Student: What surface does this nanobody cover on its target, a Staphylococcus DsbA family protein?

The target sequence is MGSNESNAKVVLYGDLRCPHCKDFHKNTFPRIKKDYIDKGKISFEYRDLGILGFGSFKLGKLSYVIDKHAPNEYWNYIDAALNINANPDKLISDLNVSKNIRDKIKKDYKEKIIMLQKMEYINVVN

The starting binder is EVQLVESGGGLVQAGGSLRLSCVASGIDVSINLMAWYRQPPGNERDWVATIMRGKTLYADSVKGRFTVSRDNAKNTLYLQMNSLEPEDTATYYCWDWFREIWGQGTLVTVSS

Backbone model:
């Protein structure tokens, strides 16, 4: 987000299921966007850590799939995921993209989470 | 910056054992879904094993012979390979599922 030509880049590491990340996005980020990003003083990147469980892994992986196929929708996705407690299927359906791009996102996401889904079915000894 | 560095490959006789290491930086191996893949000469990369926290999964061709594990204090992933066969000859890669990051690979050659 922001200009690639700005003097500074800020990278935020977070998790889309983390309550503190949701609070930052709601209560602090709008001022940073207004005062710095929109004025071209910084560029801003969000990188998901995927650490709070299978749900957060899925949402984080979807963020990278969306960045690949529809980069202009990346921040709309991050905003929706942080403000709405919705599942990946709903978040994909809500993207402002063509049917062709949406279908590519669905296919890529489904393929990328197969290994994670296999791990969900395994009985484990901790 | 995320990096994965494999080591421990080499030449070994059939029936022997090797332990491969993958030292990670920029990610936490104790949390992430991590995997081992191998690329035999002239072939595509094949999945070998996956570990996520306390869960493991193995390809049928290595089940019972290979064990994936980790040392959280060293942020290192291991592949213990026992009862090696010439068909196990390959370059072995560790892989981070979440960011899709590959290591450089380590060559394992199993002679008959």

Tutor: It covers a mostly helical patch and an adjoining loop, where hydrophobic side chains lie among charged ones. All structures and effects on binding here are computed, not measured. Numbering runs sequentially along each chain, without an antibody scheme. Each design is compared with the best so far, the reference.

Student: What comes of swapping binder glycine 54 to serine and arginine 99 to asparagine?

Tutor: Gly54 has no lasting target contact, while Arg99 grazes the target's Asp48, Leu49 and Tyr64. Computed binding drops sharply. No reliable pose emerges, and those sparse contacts don't explain the loss.

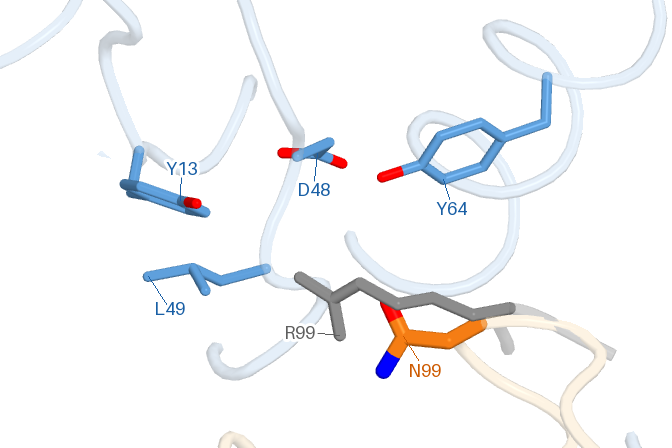
Arginine 99 (gray) to asparagine (orange), overlaid on the earlier pose, with target Asp48, Leu49 and Tyr64 in blue. Dashes in these pictures mark polar contacts in a single prediction; the discussion ignores those that don't recur across predictions.

Student: What about lysine 55 to valine, leucine 57 to glutamine and phenylalanine 98 to glutamate?

Tutor: Lys55 hydrogen-bonds to target Met119's backbone, Leu57 touches target Lys118 and Ile122, and Phe98 nestles against target residues including Asp48, Leu49, Phe57 and Tyr64. This design scores below the reference. Val55 meets target Met119, Ile122 and Asn123, and Gln57 keeps only Ile122. Glu98 loses the ring's packing and puts like charge near Asp48, a plausible but unisolated cause.

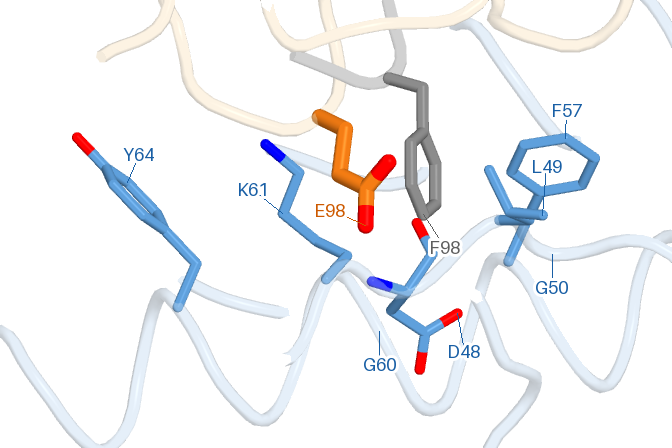
Phenylalanine 98 to glutamate, beside target Asp48, Phe57 and Tyr64.

Student: And threonine 50 to alanine, methionine 52 to phenylalanine and lysine 55 to valine?

Tutor: All three CDR2 residues touch target Met119. Thr50 also meets target Met115, and Met52 meets target Phe54, Phe57 and Leu116. The result is a predicted gain, and the new reference. Ala50 and Phe52 keep those partners, while Val55 trades the hydrogen bond for contact with target Ile122 and Asn123. Together they may fit this hydrophobic surface better.

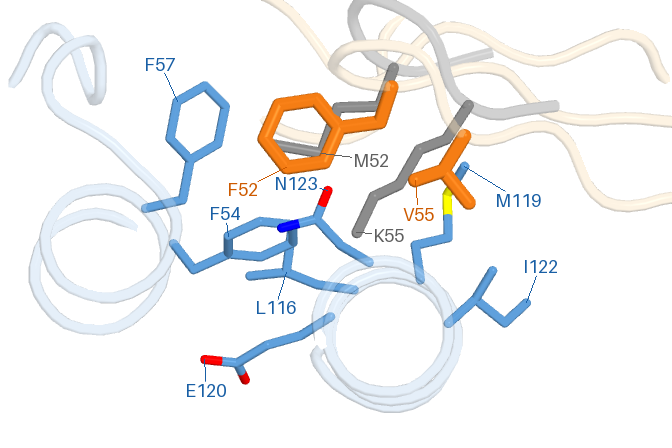
Methionine 52 to phenylalanine and lysine 55 to valine, near target Phe54, Met119 and Ile122.

Student: How do arginine 53 to glycine and leucine 57 to phenylalanine fare?

Tutor: Arg53 brushes target Ile51 and Gly53, and Leu57 rests on target Lys118. The pair scores far below the reference. The new glycine loses contact, although the new ring reaches both Lys118 and target Ile122. Glycine may loosen CDR2, but either swap could be responsible.

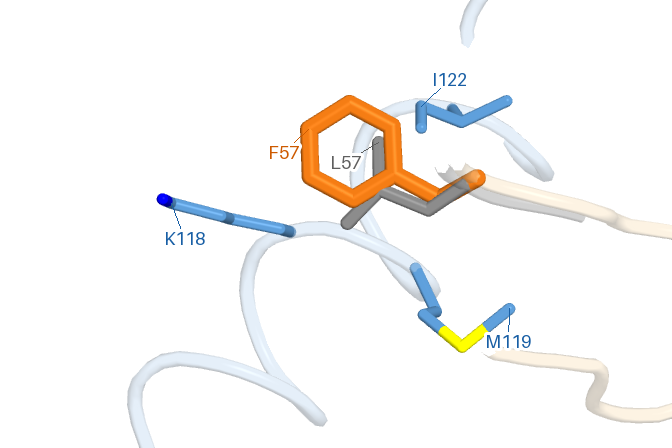
Leucine 57 to phenylalanine, beside target Lys118 and Ile122.

Student: What does tryptophan 97 to aspartate do?

Tutor: In CDR3, Trp97 lies against target Phe57, Lys61, Lys112, Ile113 and Leu116, hydrogen-bonding with both lysines. Computed binding holds steady, so the reference stays. Asp97 keeps only its backbone bond to Lys61, suggesting that the large ring is dispensable.

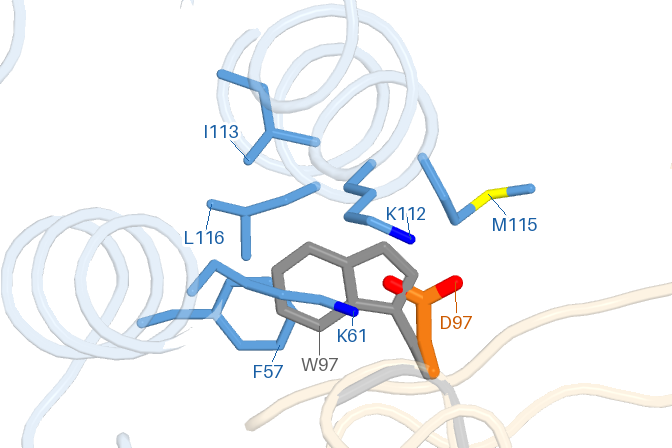
Tryptophan 97 to aspartate, near target Phe57, Lys61 and Lys112.

Student: And aspartate 28 to isoleucine?

Tutor: Asp28, in CDR1, makes no stable target contact. The design scores level with the reference and isn't kept. Ile28 also stays off the target, though binder Leu57 picks up target Met119 and Ile122.

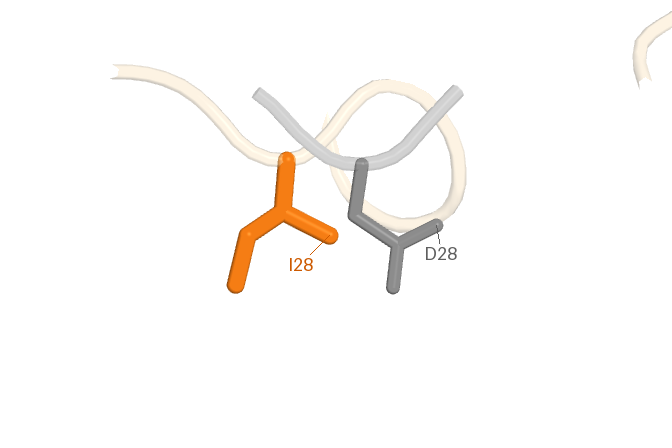
Aspartate 28 to isoleucine, with no target residue nearby.

Student: Suppose we combine alanine 50 to tyrosine, phenylalanine 52 to leucine and tryptophan 97 to glycine?

Tutor: Ala50 touches target Met115 and Met119, while Phe52 and Trp97 share target Phe57 and Leu116. The predicted loss is large, with no dependable pose. Tyrosine might crowd the methionines, leucine fit poorly or glycine slacken CDR3; these can't be separated.

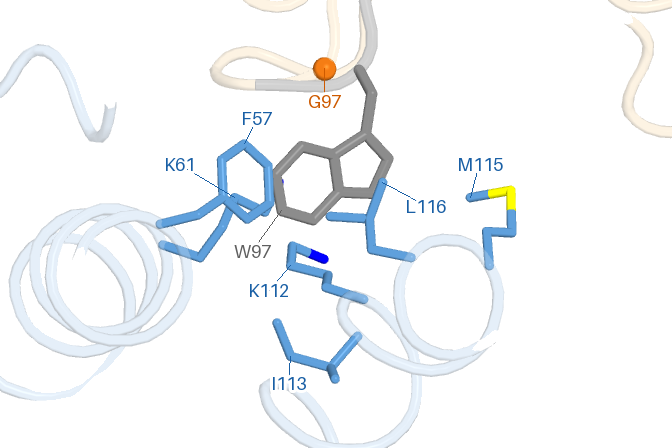
Tryptophan 97 to glycine, near target Phe57, Lys112 and Leu116.

Student: What about glutamate 100 to tryptophan?

Tutor: Glu100, in CDR3, forms salt bridges with target Lys61 and Lys112. This design is predicted to bind far worse. Its placement is uncertain, but a bulky neutral ring cannot pair with those charges, which probably explains the drop.

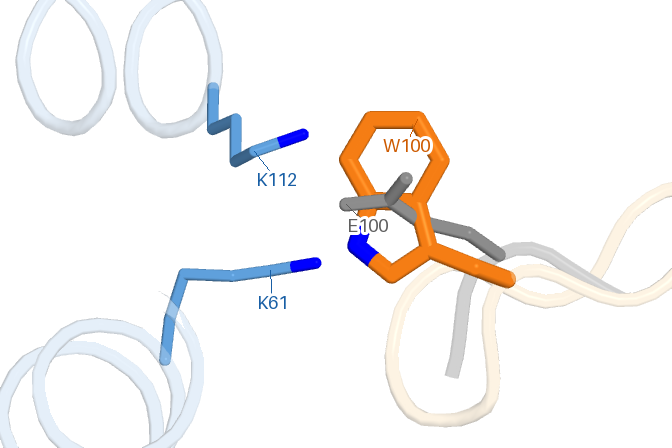
Glutamate 100 to tryptophan, overlaid on the earlier pose beside target Lys61 and Lys112.

Student: And leucine 33 to isoleucine with alanine 50 to aspartate?

Tutor: Both touch target Met115 and Met119, and Leu33, in CDR1, also meets target Leu116. Computed binding falls steeply, leaving no trustworthy pose. Burying a charge against methionines is probably costly, though isoleucine's different branching may contribute.

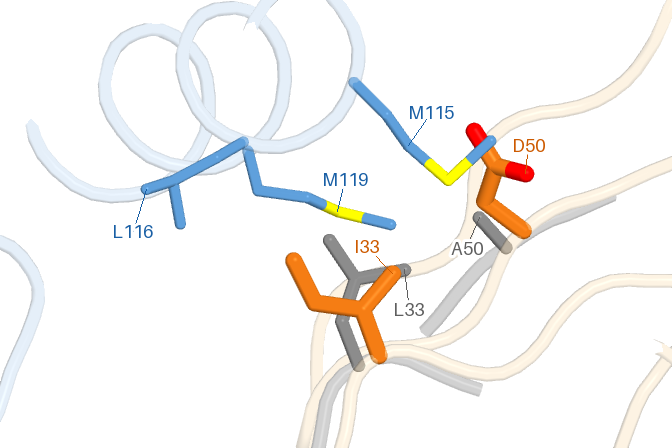
Leucine 33 to isoleucine and alanine 50 to aspartate, near target Met115, Leu116 and Met119.

Student: Does isoleucine 31 to valine matter?

Tutor: Ile31, in CDR1, leans on target Ile51. The prediction is essentially unchanged, and the reference stands. The shorter valine only skims target Ile51 and Phe57, so lighter contact seems tolerable here.

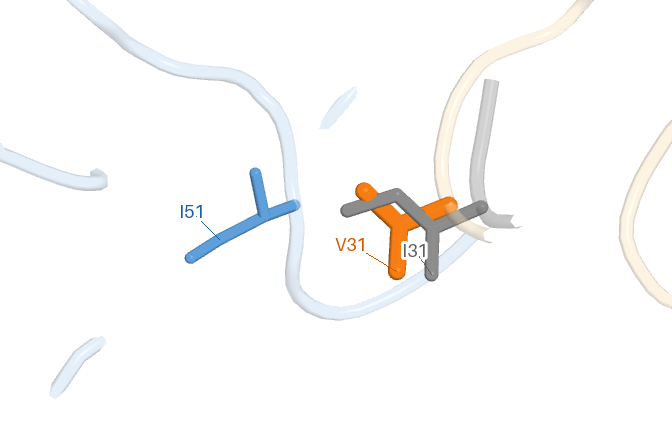
Isoleucine 31 to valine, beside target Ile51.

Student: What happens with alanine 50 to threonine and valine 55 to lysine?

Tutor: Ala50 meets target Met115 and Met119, and Val55 covers target Met119, Ile122 and Asn123. Computed binding goes down. Thr50 keeps both methionines, while Lys55 regains its hydrogen bond but loses Asn123. Since Phe52 remains, at least one of Ala50 and Val55 appears to help.

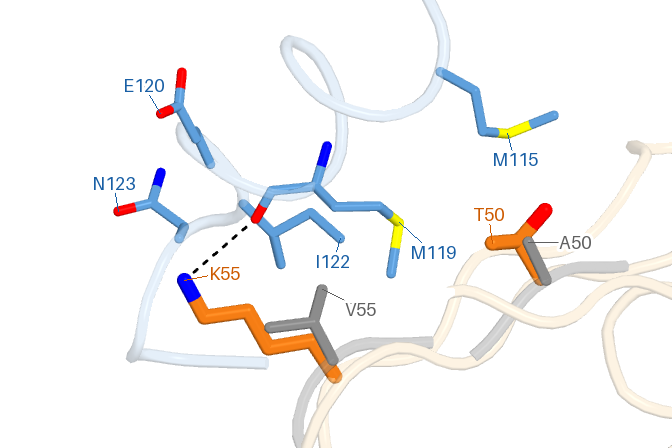
Valine 55 to lysine and alanine 50 to threonine, near target Met115, Met119 and Asn123.

Student: And phenylalanine 52 to isoleucine?

Tutor: Phe52 sits among target Phe54, Phe57, Leu116 and Met119. The swap brings a large predicted loss and no convincing pose. Being hydrophobic seems insufficient: branching near the backbone may prevent a fit that phenylalanine and flexible methionine both manage.

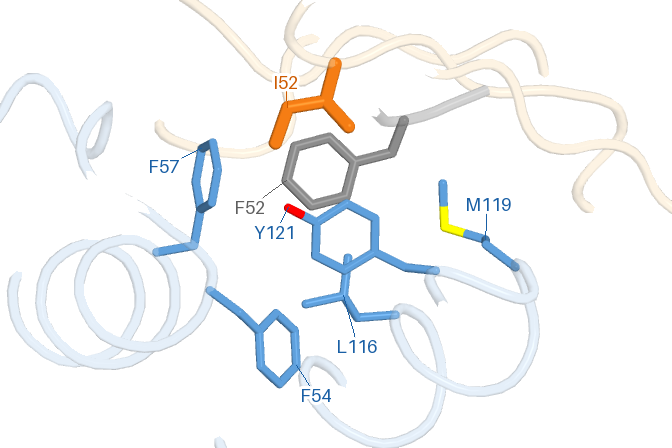
Phenylalanine 52 to isoleucine, among target Phe54, Phe57, Leu116 and Met119.

Student: How about alanine 50 to threonine with tryptophan 97 to glutamate?

Tutor: Ala50 contacts the two target methionines, and Trp97 spans the patch around target Phe57 and Lys112. The design roughly ties with the reference, which stays. Thr50 retains its partners, and Glu97 keeps Phe57 and the backbone bond to target Lys61. Again, an acid seems acceptable near these lysines.

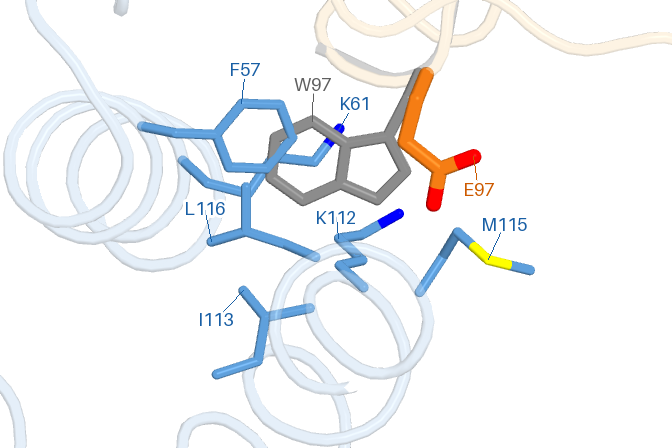
Tryptophan 97 to glutamate, near target Phe57, Lys61 and Lys112.

Student: What of asparagine 32 to glutamate, threonine 56 to tyrosine and leucine 57 to aspartate?

Tutor: Asn32 grazes target Phe57, Thr56 grazes target Met119, and Leu57 rests on target Lys118. Predicted binding hardly moves, so none is kept. Glu32 loses contact, Tyr56 remains marginal, and Asp57 forms a salt bridge with Lys118. Lost packing on target Ile51 and Phe54 may offset that bridge.

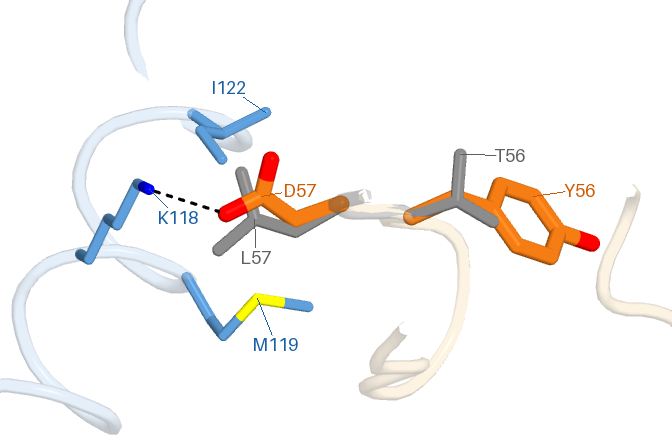
Leucine 57 to aspartate and threonine 56 to tyrosine, with the old binder overlaid on the new pose near target Lys118, Met119 and Ile122.

Student: And isoleucine 31 to leucine with tryptophan 97 to aspartate?

Tutor: Ile31 touches target Ile51, and Trp97 covers the patch around target Lys61 and Lys112. This design scores above the reference and replaces it. Leu31 keeps Ile51, Asp97 keeps the backbone bond, and binder Phe52 and Arg53 settle against target Gly53. Asp97 alone makes no difference, so Leu31 or the combination may seat the binder better.

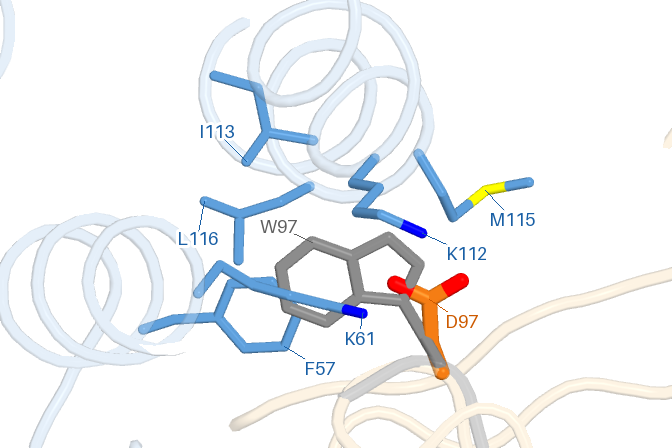
Tryptophan 97 to aspartate, beside target Lys61, Lys112 and Leu116.

Student: What about leucine 31 to phenylalanine, alanine 50 to valine and valine 55 to isoleucine?

Tutor: On the target, they touch Ile51, the methionine pair, and Met119 with Asn123, respectively. Computed binding is about the same, and the reference holds. Phe31 only brushes Ile51, Val50 keeps both methionines, and Ile55 adds target Phe54. The extra bulk apparently brings no net benefit.

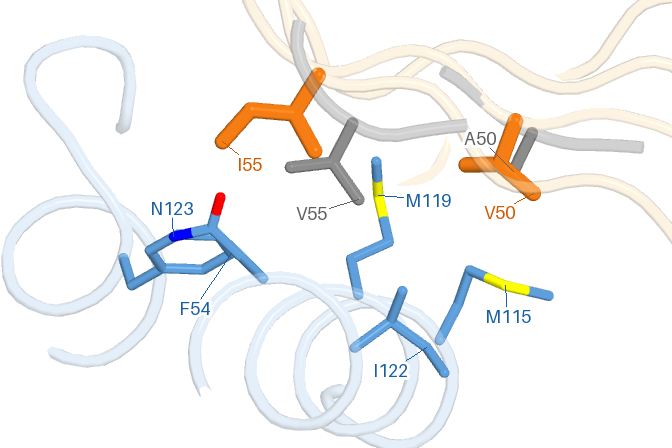
Valine 55 to isoleucine and alanine 50 to valine, near target Phe54, Met115 and Met119.

Student: How does aspartate 28 to isoleucine fare on this reference?

Tutor: Asp28 still has no lasting target contact. This time the design is predicted to bind better and becomes the reference. Ile28 makes no stable contact either, so the contacts don't explain the gain.

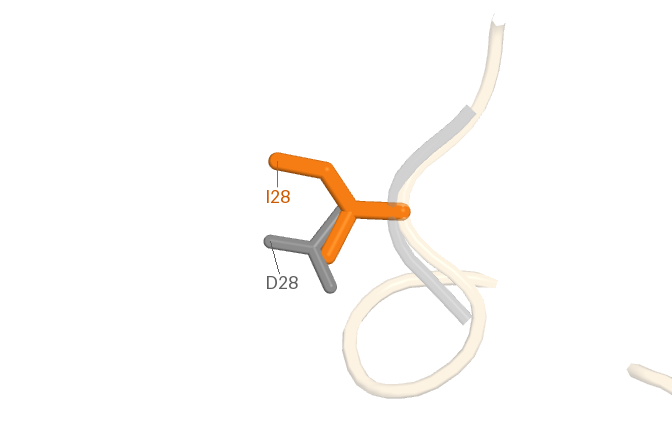
Aspartate 28 to isoleucine, with no target residue close enough to show.

Student: Which design comes out best overall?

Tutor: That one, carrying Ile28, Leu31, Ala50, Phe52, Val55 and Asp97. It is predicted to bind far better than the start, with moderate confidence in the modelled interface.

Its sequence is EVQLVESGGGLVQAGGSLRLSCVASGIIVSLNLMAWYRQPPGNERDWVAAIFRGVTLYADSVKGRFTVSRDNAKNTLYLQMNSLEPEDTATYYCWDDFREIWGQGTLVTVSS

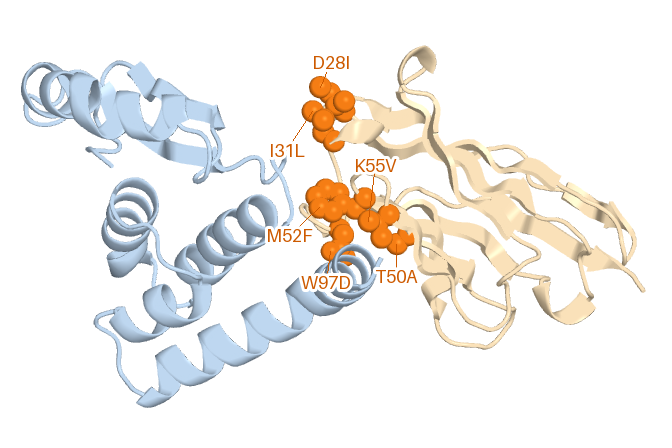
The final complex, with the target pale blue, the binder pale orange and changed side chains as orange spheres.

Student: So what does this target want from a binder?

Tutor: The predictions favor hydrophobic cover around target Met115, Leu116 and Met119, supplied by binder Leu33, a small uncharged residue at 50, phenylalanine at 52 and an aliphatic side chain at 55. Leu31 and Arg53 hold the target loop at Ile51. In CDR3, they favor Phe98 against target Leu49, Phe57 and Tyr64, and Glu100 pairing with target Lys61 and Lys112. Position 97 accepts an acid while keeping its backbone bond, and Ile28 helps only in some contexts.

They argue against isoleucine at 52 and tryptophan at 100. Less certainly, because those swaps come in groups, they also discourage aspartate or tyrosine at 50, glycine at 53, and an acid at 98 facing target Asp48.